# Reading an antibody interface on TusB

The surface of TusB covered by this antibody Fv combines acid-rich helices, a short stretch of strand and neighboring loops. The target is a sulfur transfer complex subunit from Pasteurellaceae.

Target sequence: MLYTFSQAVYDKNELNRYFQYMNEDDAVVLWQDGVLLAIKETDLLAESKAPIYVLDTDVQARGLVDLINDNWLISSDDLTELTNEVTPQFAL

Starting Fv: VH: QVQLVQSGAEVKKPGSSVKVSCKVSGGWFRGPIINWVRQAPGQGLEWMGRIKLLRRKLNYAQKFQGRVTITADESTSTAYMELSSLRSEDTAVYYCAREANNNAFGIWGQGTMVTVSS VL: DIQMTQSPSSLSASVGDRVTITCQASQDIGNNLNWYQHKPGKAPNLLISDATKLQTGVPSRFSGSGSGTHFTFTISSLQPEDIATYYCQHFSSSKLYTFGQGTKLEIK

Predicted complex (target, then binder):
């Protein structure tokens, strides 16, 4: 399952439950305001069983490039590939 | 579960090259960042380089720059490490390892013994 | 580049002992350090990430501390299955990695 996060703020308990149920076959995308989670929830994301991806254009637009784990950055082309290969999607 | 399965043991002559494979199975096959680490007999672990499969970004240890080539084949979900101009000191067990979100190597292949002898 | 120096190179201890291994970095690396256990004939096993974070399924007798240039790995009560070589590993933002030379741990 592809979990996509578009908002800067989520209920902490709900967020923890999503990450608890994830496994290595899932993936996480942070985009739009969701890229702020890569700063606000760094420990939760670092411990995730699912790989973490953060859209580079949304990071750049917010001036966050130096604050986010560079390993997590993806392009728009990478995001398109992810959406084709990791199904179904769960937008949050 | 994600697994890393490496190619079998090899015996090589000095001056030749070796190419070790690391097949990624389970999980999203293009997501992993694959690192290569070796251990010579009686020696410690030595990092050689890495590839981010999704973007094909490469980083090499300075010691191996110019002799190591790391590649990937997306159609087979396989990463490769090729070491050229082999010497007897390149005799080692070669590991692939998946880099986790926390920049640690949480999942390792079983290792590939490479013996360089005349 | 960054050098990682482990101490001691080897040690022997009895079951139940507190064991301490140190790792020093040639430069300030913050908390960008991991600890691995490596048993003969097996692949390395990650124990601790980011200097202090115990990995899931790793026994609580293992711990890590430190930041900057000086790091400590501790086994609070040594068990027979803890016979291994232990490695620290630095990781950098430039995606370069360095292992310490290892510490071989034996049971008396």
């Amino acid at each position: 399952m592809l979990y996509t996060f578009s908002q800067a703020v989520y209920d902490k308990n709900e967020l923890n439950r999503y990450f608890q149920y994830m496994n290595e076959d899932d993936a996480v995308v942070l985009w739009q305001d969701g890229v702020l989670l890569a700063i606000k929830e760094t420990d939760l994301l670092a411990e995730s069983k699912a790989p973490i991806y953060v859209l580079d254009t949304d990071v750049q637009a917010r001036g966050l490039v130096d604050l986010i784990n560079d390993n997590w950055l993806i392009s728009s082309d990478d995001l398109t590939e992810l959406t084709n290969e990791v199904t179904p999607q769960f937008a949050l | 579960q994600v697994q890393l399965v490496q190619s079998g043991a090899e015996v090589k002559k000095p001056g030749s090259s070796v190419k070790v494979s690391c097949k990624v199975s389970g999980g999203w096959f293009r997501g992993p960042i694959i690192n290569w680490v070796r251990q010579a007999p009686g020696q410690g672990l030595e990092w050689m380089g890495r590839i981010k499969l999704l973007r094909r970004k490469l980083n090499y240890a300075q010691k191996f720059q110019g002799r190591v080539t790391i590649t990937a084949d997306e159609s087979t979900s396989t990463a490769y490490m090729e070491l050229s101009s082999l010497r007897s000191e390149d005799t080692a067990v070669y590991y692939c390892a998946r880099e986790a979100n926390n920049n640690a190597f949480g999942i390792w292949g079983q290792g590939t013994m490479v013996t360089v002898s005349s | 580049d960054i050098q990682m120096t482990q101490s001691p190179s080897s040690l022997s201890a009895s079951v139940g002992d507190r064991v301490t291994i140190t790792c020093q970095a040639s430069q300030d690396i913050g908390n960008n350090l991991n600890w691995y256990q490596h048993k003969p004939g097996k692949a390395p096993n990650l124990l601790i990430s980011d200097a202090t974070k115990l990995q899931t399924g790793v026994p609580s007798r293992f711990s890590g501390s430190g930041s900057g240039t000086h790091f400590t790995f501790t086994i609070s009560s040594l068990q027979p299955e803890d016979i291994a070589t232990y490695y620290c590993q630095h990781f950098s933002s430039s995606k370069l990695y360095t292992f310490g030379q290892g510490t071989k741990l034996e049971i008396k």

All structures and binding effects here are model predictions, and experiments might show something different. Numbering is sequential along each chain, not by an antibody scheme. Binder residues are marked heavy or light, and unmarked residues belong to TusB. Each mutant is compared with the template, the best design so far.

## CDR-H2 and the surrounding loops

What does heavy R55Y do in CDR-H2? Predicted binding is stronger, and this mutant becomes the template. Arginine forms salt bridges with D56 and D78. Tyrosine hydrogen-bonds to D56 and the backbone of I74 and S75 while lying against L73, I74 and S75. This combination of ring and hydroxyl apparently outweighs the lost charge pairing.

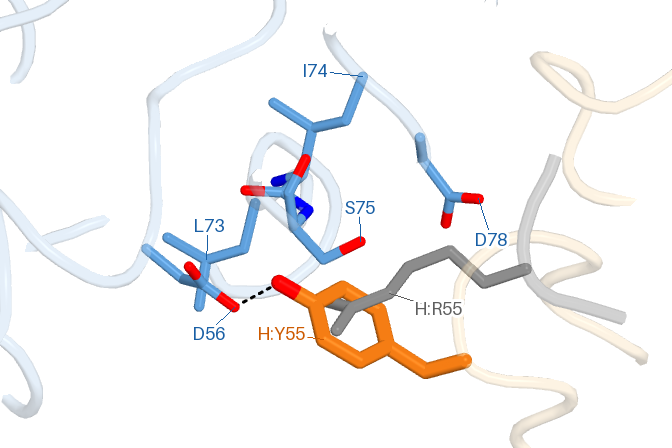
Heavy R55Y near D56, L73, I74, S75 and D78, with the old side chain gray, the new orange and target residues blue. Here and below, any dashes link polar atoms that lie close in one sampled model; the text counts only contacts that most of the models share.

How does heavy L54N/E99Q with light K95H fare? It is expected to enhance affinity and is carried forward. Heavy N54 trades leucine's packing against Y53 and I74 for hydrogen bonds to D78 and the L73 backbone. Heavy Q99 in CDR-H3 loses a bond to N71, while light H95 in CDR-L3 bonds to D70 and N71 instead of N69 and N71. Better polar pairing may help, but no substitution is isolated.

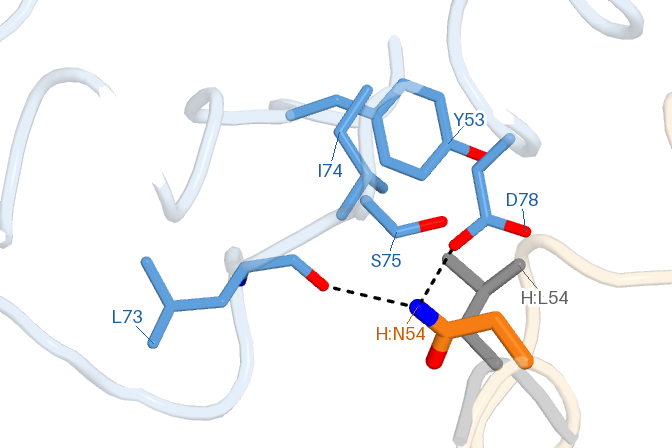
Heavy L54N beside Y53, L73, I74 and D78.

What follows from heavy L53I/N103S with light N31T/T52S? Predicted binding is stronger, so all four enter the template. Only heavy position 103, in CDR-H3, contacts TusB, and serine gives up asparagine's hydrogen bond to N71. Nearby, E47 gains a bond from heavy N102 but loses its salt bridge with light K53. These contacts do not clearly explain the gain.

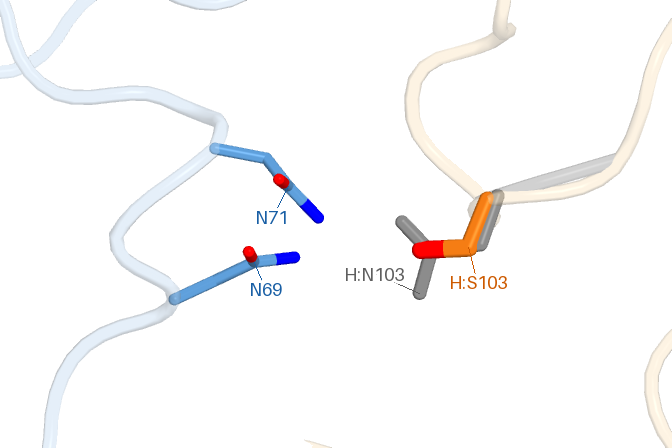
Heavy N103S beside N69 and N71.

Does light K53Q in CDR-L2 matter? Predicted binding is about the same, and the template stays. Glutamine still rests against E47 but loses the salt bridge to D43, suggesting that this charge pair contributes little overall.

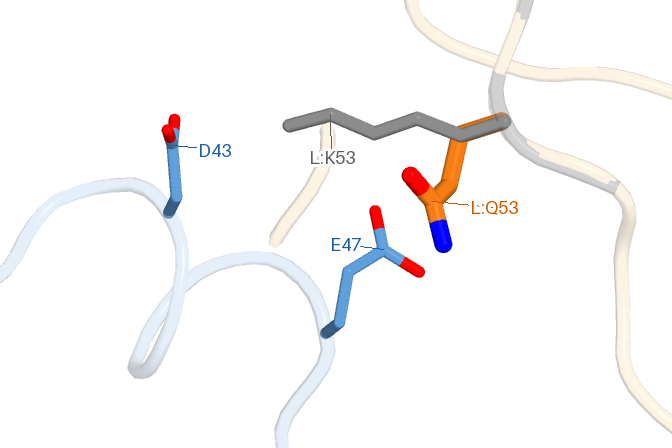
Light K53Q with D43 and E47.

What happens when heavy Y55R restores arginine in this background? The reversal is expected to reduce affinity. Arginine pairs with D56 and touches L73, but tyrosine's packing and backbone bond at I74 disappear. Fit along this loop again seems more valuable than charge, and tyrosine stays.

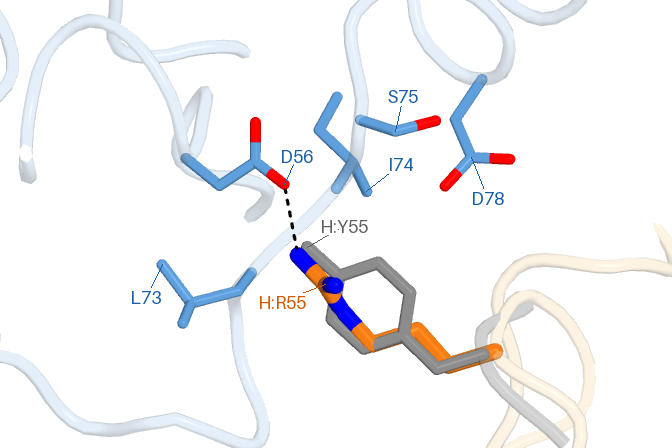
Heavy Y55R near D56, L73 and I74.

## CDR-H3, CDR-H1 and the light-chain edge

How is heavy N101D received in CDR-H3? Predicted binding is much weaker. Asparagine hydrogen-bonds to the backbone of L45, S48, A50 and I52, whereas aspartate only grazes the site, and heavy N102 loses its hold on A46 and E47. Aspartate has a similar shape but lacks the amide donor, so it probably cannot satisfy backbone carbonyls.

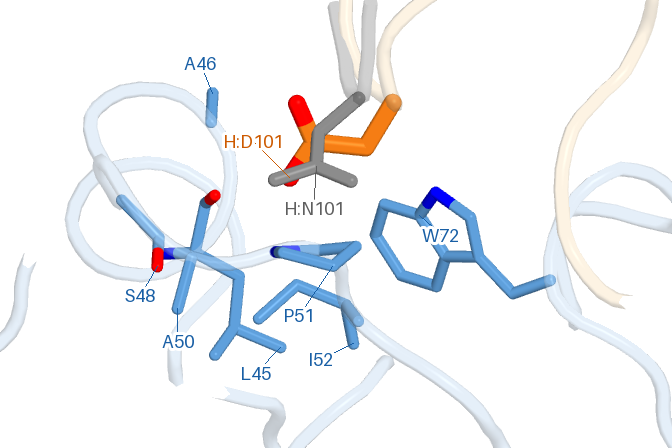
Heavy N101D among L45, S48, A50 and I52.

What about heavy G31N/I33V/S103I, spanning CDR-H1 and CDR-H3? This mutant is expected to reduce affinity sharply. In the template, heavy G31 lies near Y53, heavy I33 rests on N71, and heavy S103 brushes N71. The mutant cannot be placed reliably, leaving its contacts and the cause unknown.

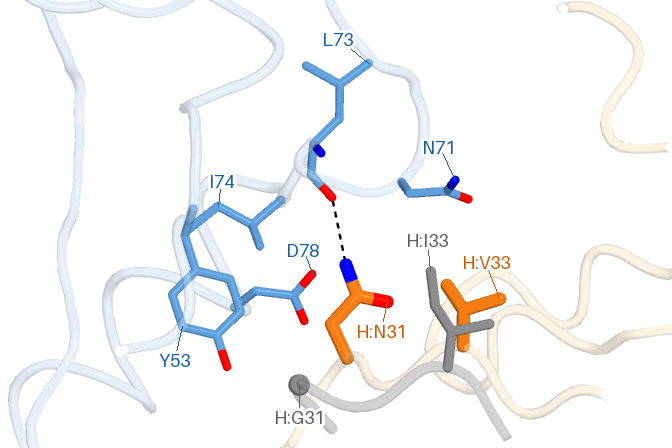
Heavy G31N/I33V near Y53, N71 and I74.

Where does heavy R30A with light S49A/K53F lead? Predicted binding is weaker. Heavy A30 in CDR-H1 gives up salt bridges to D78 and E81. Light F53 keeps contact with E47 but loses D43, and light A49 in the framework loses a faint E47 contact. Since light K53Q tolerates losing the D43 bridge, the missing arginine is a plausible, unproven cause.

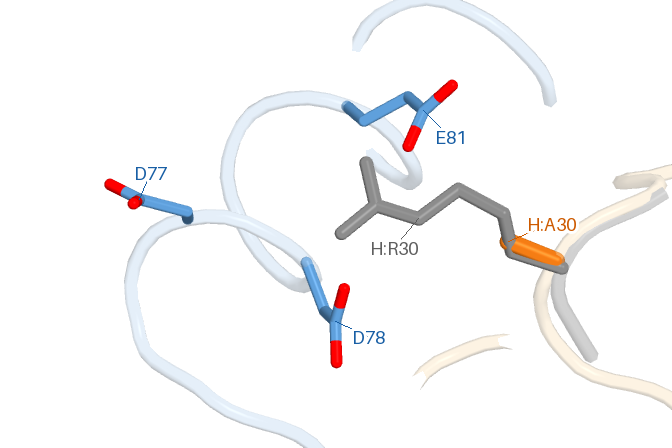
Heavy R30A facing D77, D78 and E81.

How does heavy I33N/N101S with light D50F compare? Its predicted binding is far weaker. Heavy N33 gains a hydrogen bond to N71, and light F50 replaces a like-charge approach to E47 with packing against A46. Heavy S101, however, keeps the backbone bonds to L45 and S48 while losing those to A50 and I52. Serine may be too short, though the other substitutions could contribute.

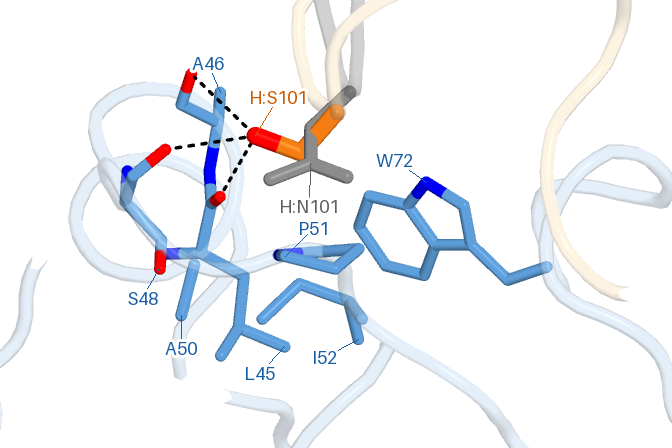
Heavy N101S with L45, S48, A50 and I52.

What comes of heavy N101E/N102D/S103I with light S49G? The set is expected to reduce affinity greatly. No dependable bound structure emerges to compare with the template's contacts from L45 to I52. Adding two carboxylates near E47 and backbone carbonyls could be unfavorable, but the effects cannot be separated.

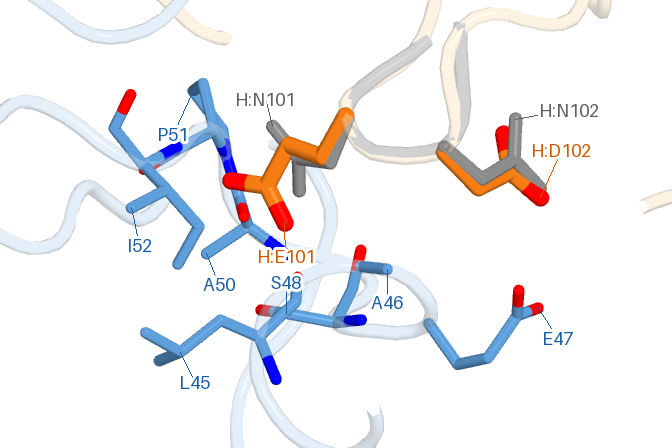
Heavy N101E/N102D laid onto the template's pose, near A46, E47 and S48.

What does heavy S103I do alone? Predicted binding is much weaker. Serine's glancing contact with N71 gives way to equally faint ones with A46 and N69, and heavy N101 loses its bonds to L45 and S48. The branched side chain seems to disturb the loop, which may also affect both earlier mutants containing it.

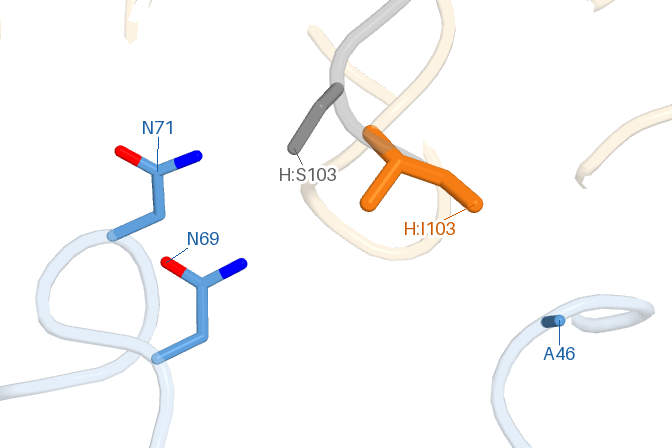
Heavy S103I near A46, N69 and N71.

How does a hydrophobic substitution, heavy N101I, perform? It is expected to reduce affinity severely. Isoleucine nestles against S48, P51, I52 and W72 but cannot make asparagine's side-chain hydrogen bonds, and heavy N102 loses its contacts too. Filling this site appears insufficient without pairing its backbone.

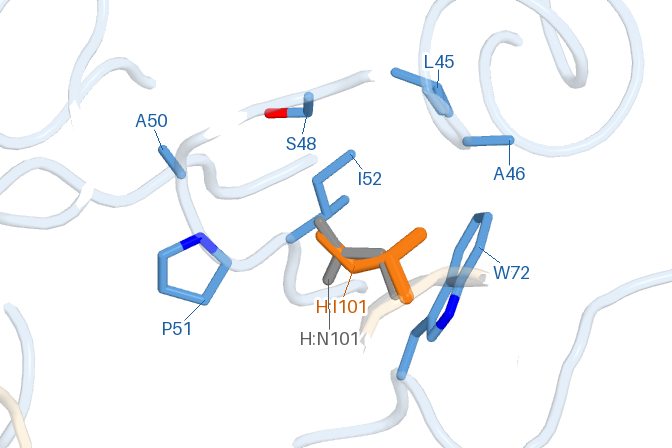
Heavy N101I among S48, P51, I52 and W72.

## Around the N71 loop and Y53

What is the effect of heavy K52N in CDR-H2? Predicted binding weakens. Lysine bonds to the backbone of N71 and L73, while the shorter asparagine only skims D70 and N71. Heavy N54 also loses its bonds to L73 and D78, so lysine's reach may support its neighbor.

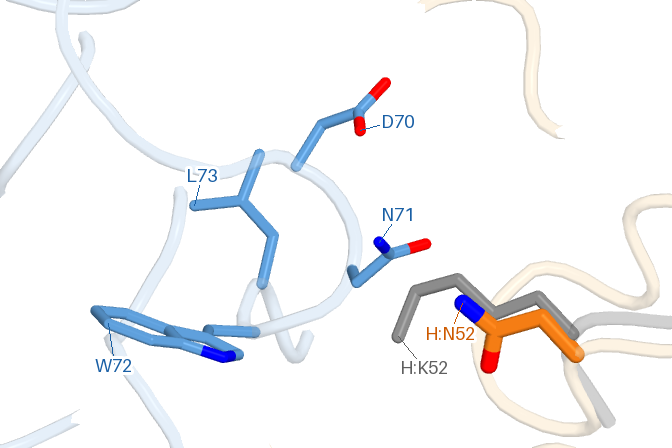
Heavy K52N beside D70, N71 and L73.

And heavy G31N by itself? Predicted binding is far weaker. Glycine lightly touches Y53, but asparagine finds no lasting partner and the binder shifts. Despite new contacts elsewhere, heavy R30 loses its D78 salt bridge and E81 packing. The original arrangement may require glycine's small size or backbone freedom.

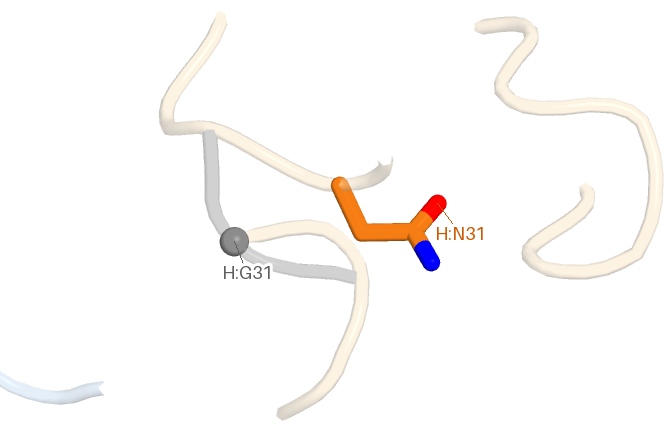
Heavy G31N, with the old binder laid onto the new pose.

How does heavy R50Y/K57R/S103F with light D50G turn out? It is expected to reduce affinity. In CDR-H2, heavy Y50 loses arginine's bond to N71, while heavy R57 gains one, plus a salt bridge to D70. Heavy F103 meets N69, and light G50 removes a negative charge near E47. These apparent gains do not compensate, and the contacts identify no single cause.

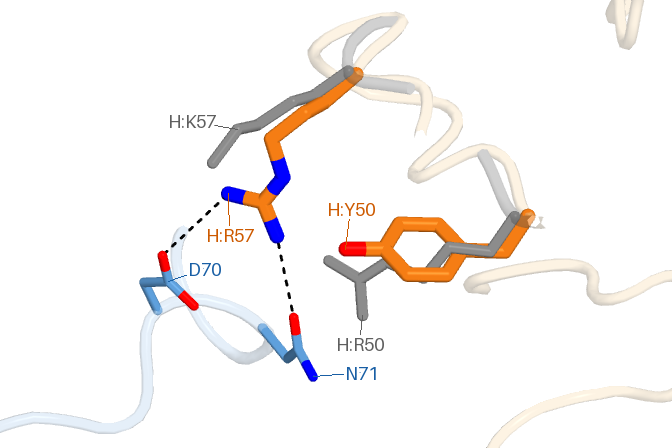
Heavy R50Y/K57R with D70 and N71.

What results from heavy P32L/K57T/Q99M/S103N? Predicted affinity is essentially unchanged, and the template is retained. Heavy M99 leans on N71 and heavy N103 bonds to N69 and N71, where their predecessors make only passing contact. Heavy L32 and heavy T57 have no steady partners. Additional contacts need not bring a net benefit.

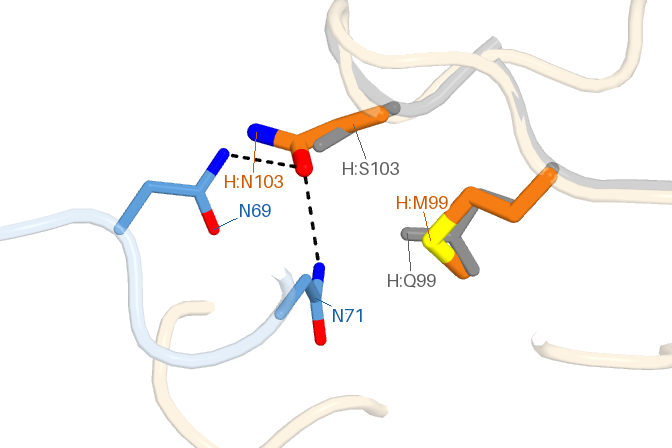
Heavy Q99M/S103N beside N69 and N71.

## CDR-H1 against the acidic helix

What does a smaller ring, heavy W28F, change? Predicted binding stays about level, so the template keeps tryptophan. Phenylalanine preserves packing with Y53, D78, E81 and L82 but drops I74, E85 and the hydrogen bond to E81. The shared aromatic contact appears sufficient.

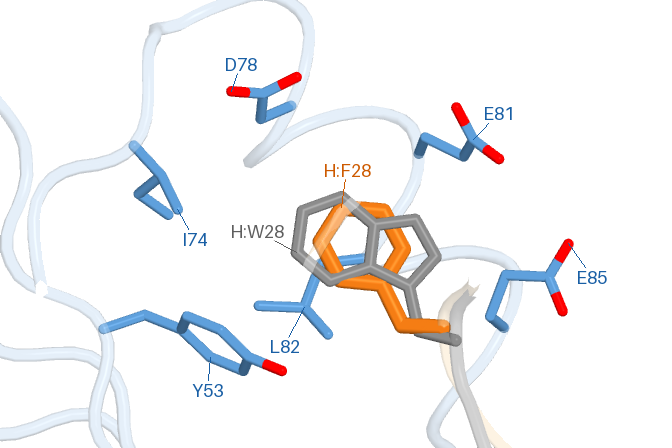
Heavy W28F against Y53, D78, E81 and L82.

How does heavy R30L fare? It is expected to reduce affinity substantially. Leucine touches Y53, E81 and L82 but forfeits the salt bridges to D78 and E81, while heavy W28 loses contact with Y53 and I74. Together with the alanine-containing mutant, this suggests that positive charge matters here, and leucine may also displace the neighboring ring.

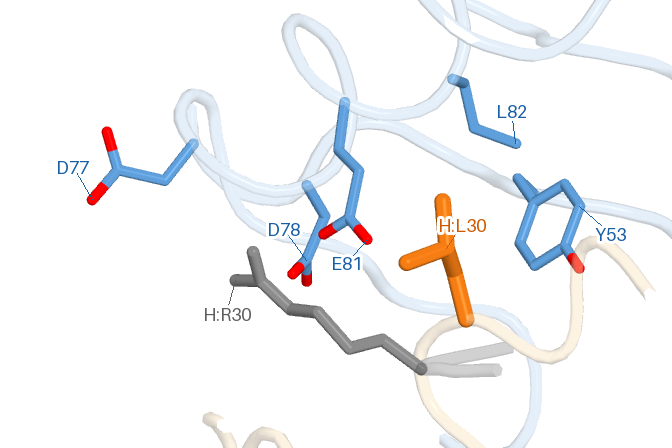
Heavy R30L near Y53, D78, E81 and L82.

## The whole interface

The best design carries heavy L53I/L54N/R55Y/E99Q/N103S and light N31T/T52S/K95H. Its predicted binding is much stronger than the starting Fv's, and its interface is modelled with confidence.

Final Fv: VH: QVQLVQSGAEVKKPGSSVKVSCKVSGGWFRGPIINWVRQAPGQGLEWMGRIKINYRKLNYAQKFQGRVTITADESTSTAYMELSSLRSEDTAVYYCARQANNSAFGIWGQGTMVTVSS VL: DIQMTQSPSSLSASVGDRVTITCQASQDIGTNLNWYQHKPGKAPNLLISDASKLQTGVPSRFSGSGSGTHFTFTISSLQPEDIATYYCQHFSSSHLYTFGQGTKLEIK

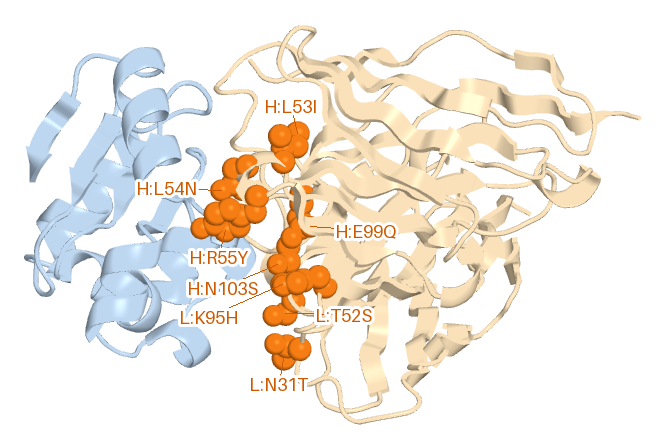
The final complex, with TusB pale blue, the binder pale orange and side chains that differ from the start as orange spheres.

The predictions favor a binder that pairs with TusB's exposed backbone. That means asparagine at heavy 101 for the L45 to I52 stretch, a long donor such as lysine at heavy 52 for N71 and L73, and tyrosine at heavy 55 to pack and bond along I74. Against the acidic helix, they favor arginine at heavy 30, with either tryptophan or phenylalanine at heavy 28. Heavy N54 and light H95 fit this polar surface, although their support comes only from a combined mutant.

The predictions also favor keeping glycine at heavy 31 and a small polar residue at heavy 103, while the charge at light 53 appears dispensable. They argue against acidic or hydrophobic replacements at heavy 101, isoleucine at heavy 103, and exchanging the salt bridges of heavy R30 for hydrophobic contact.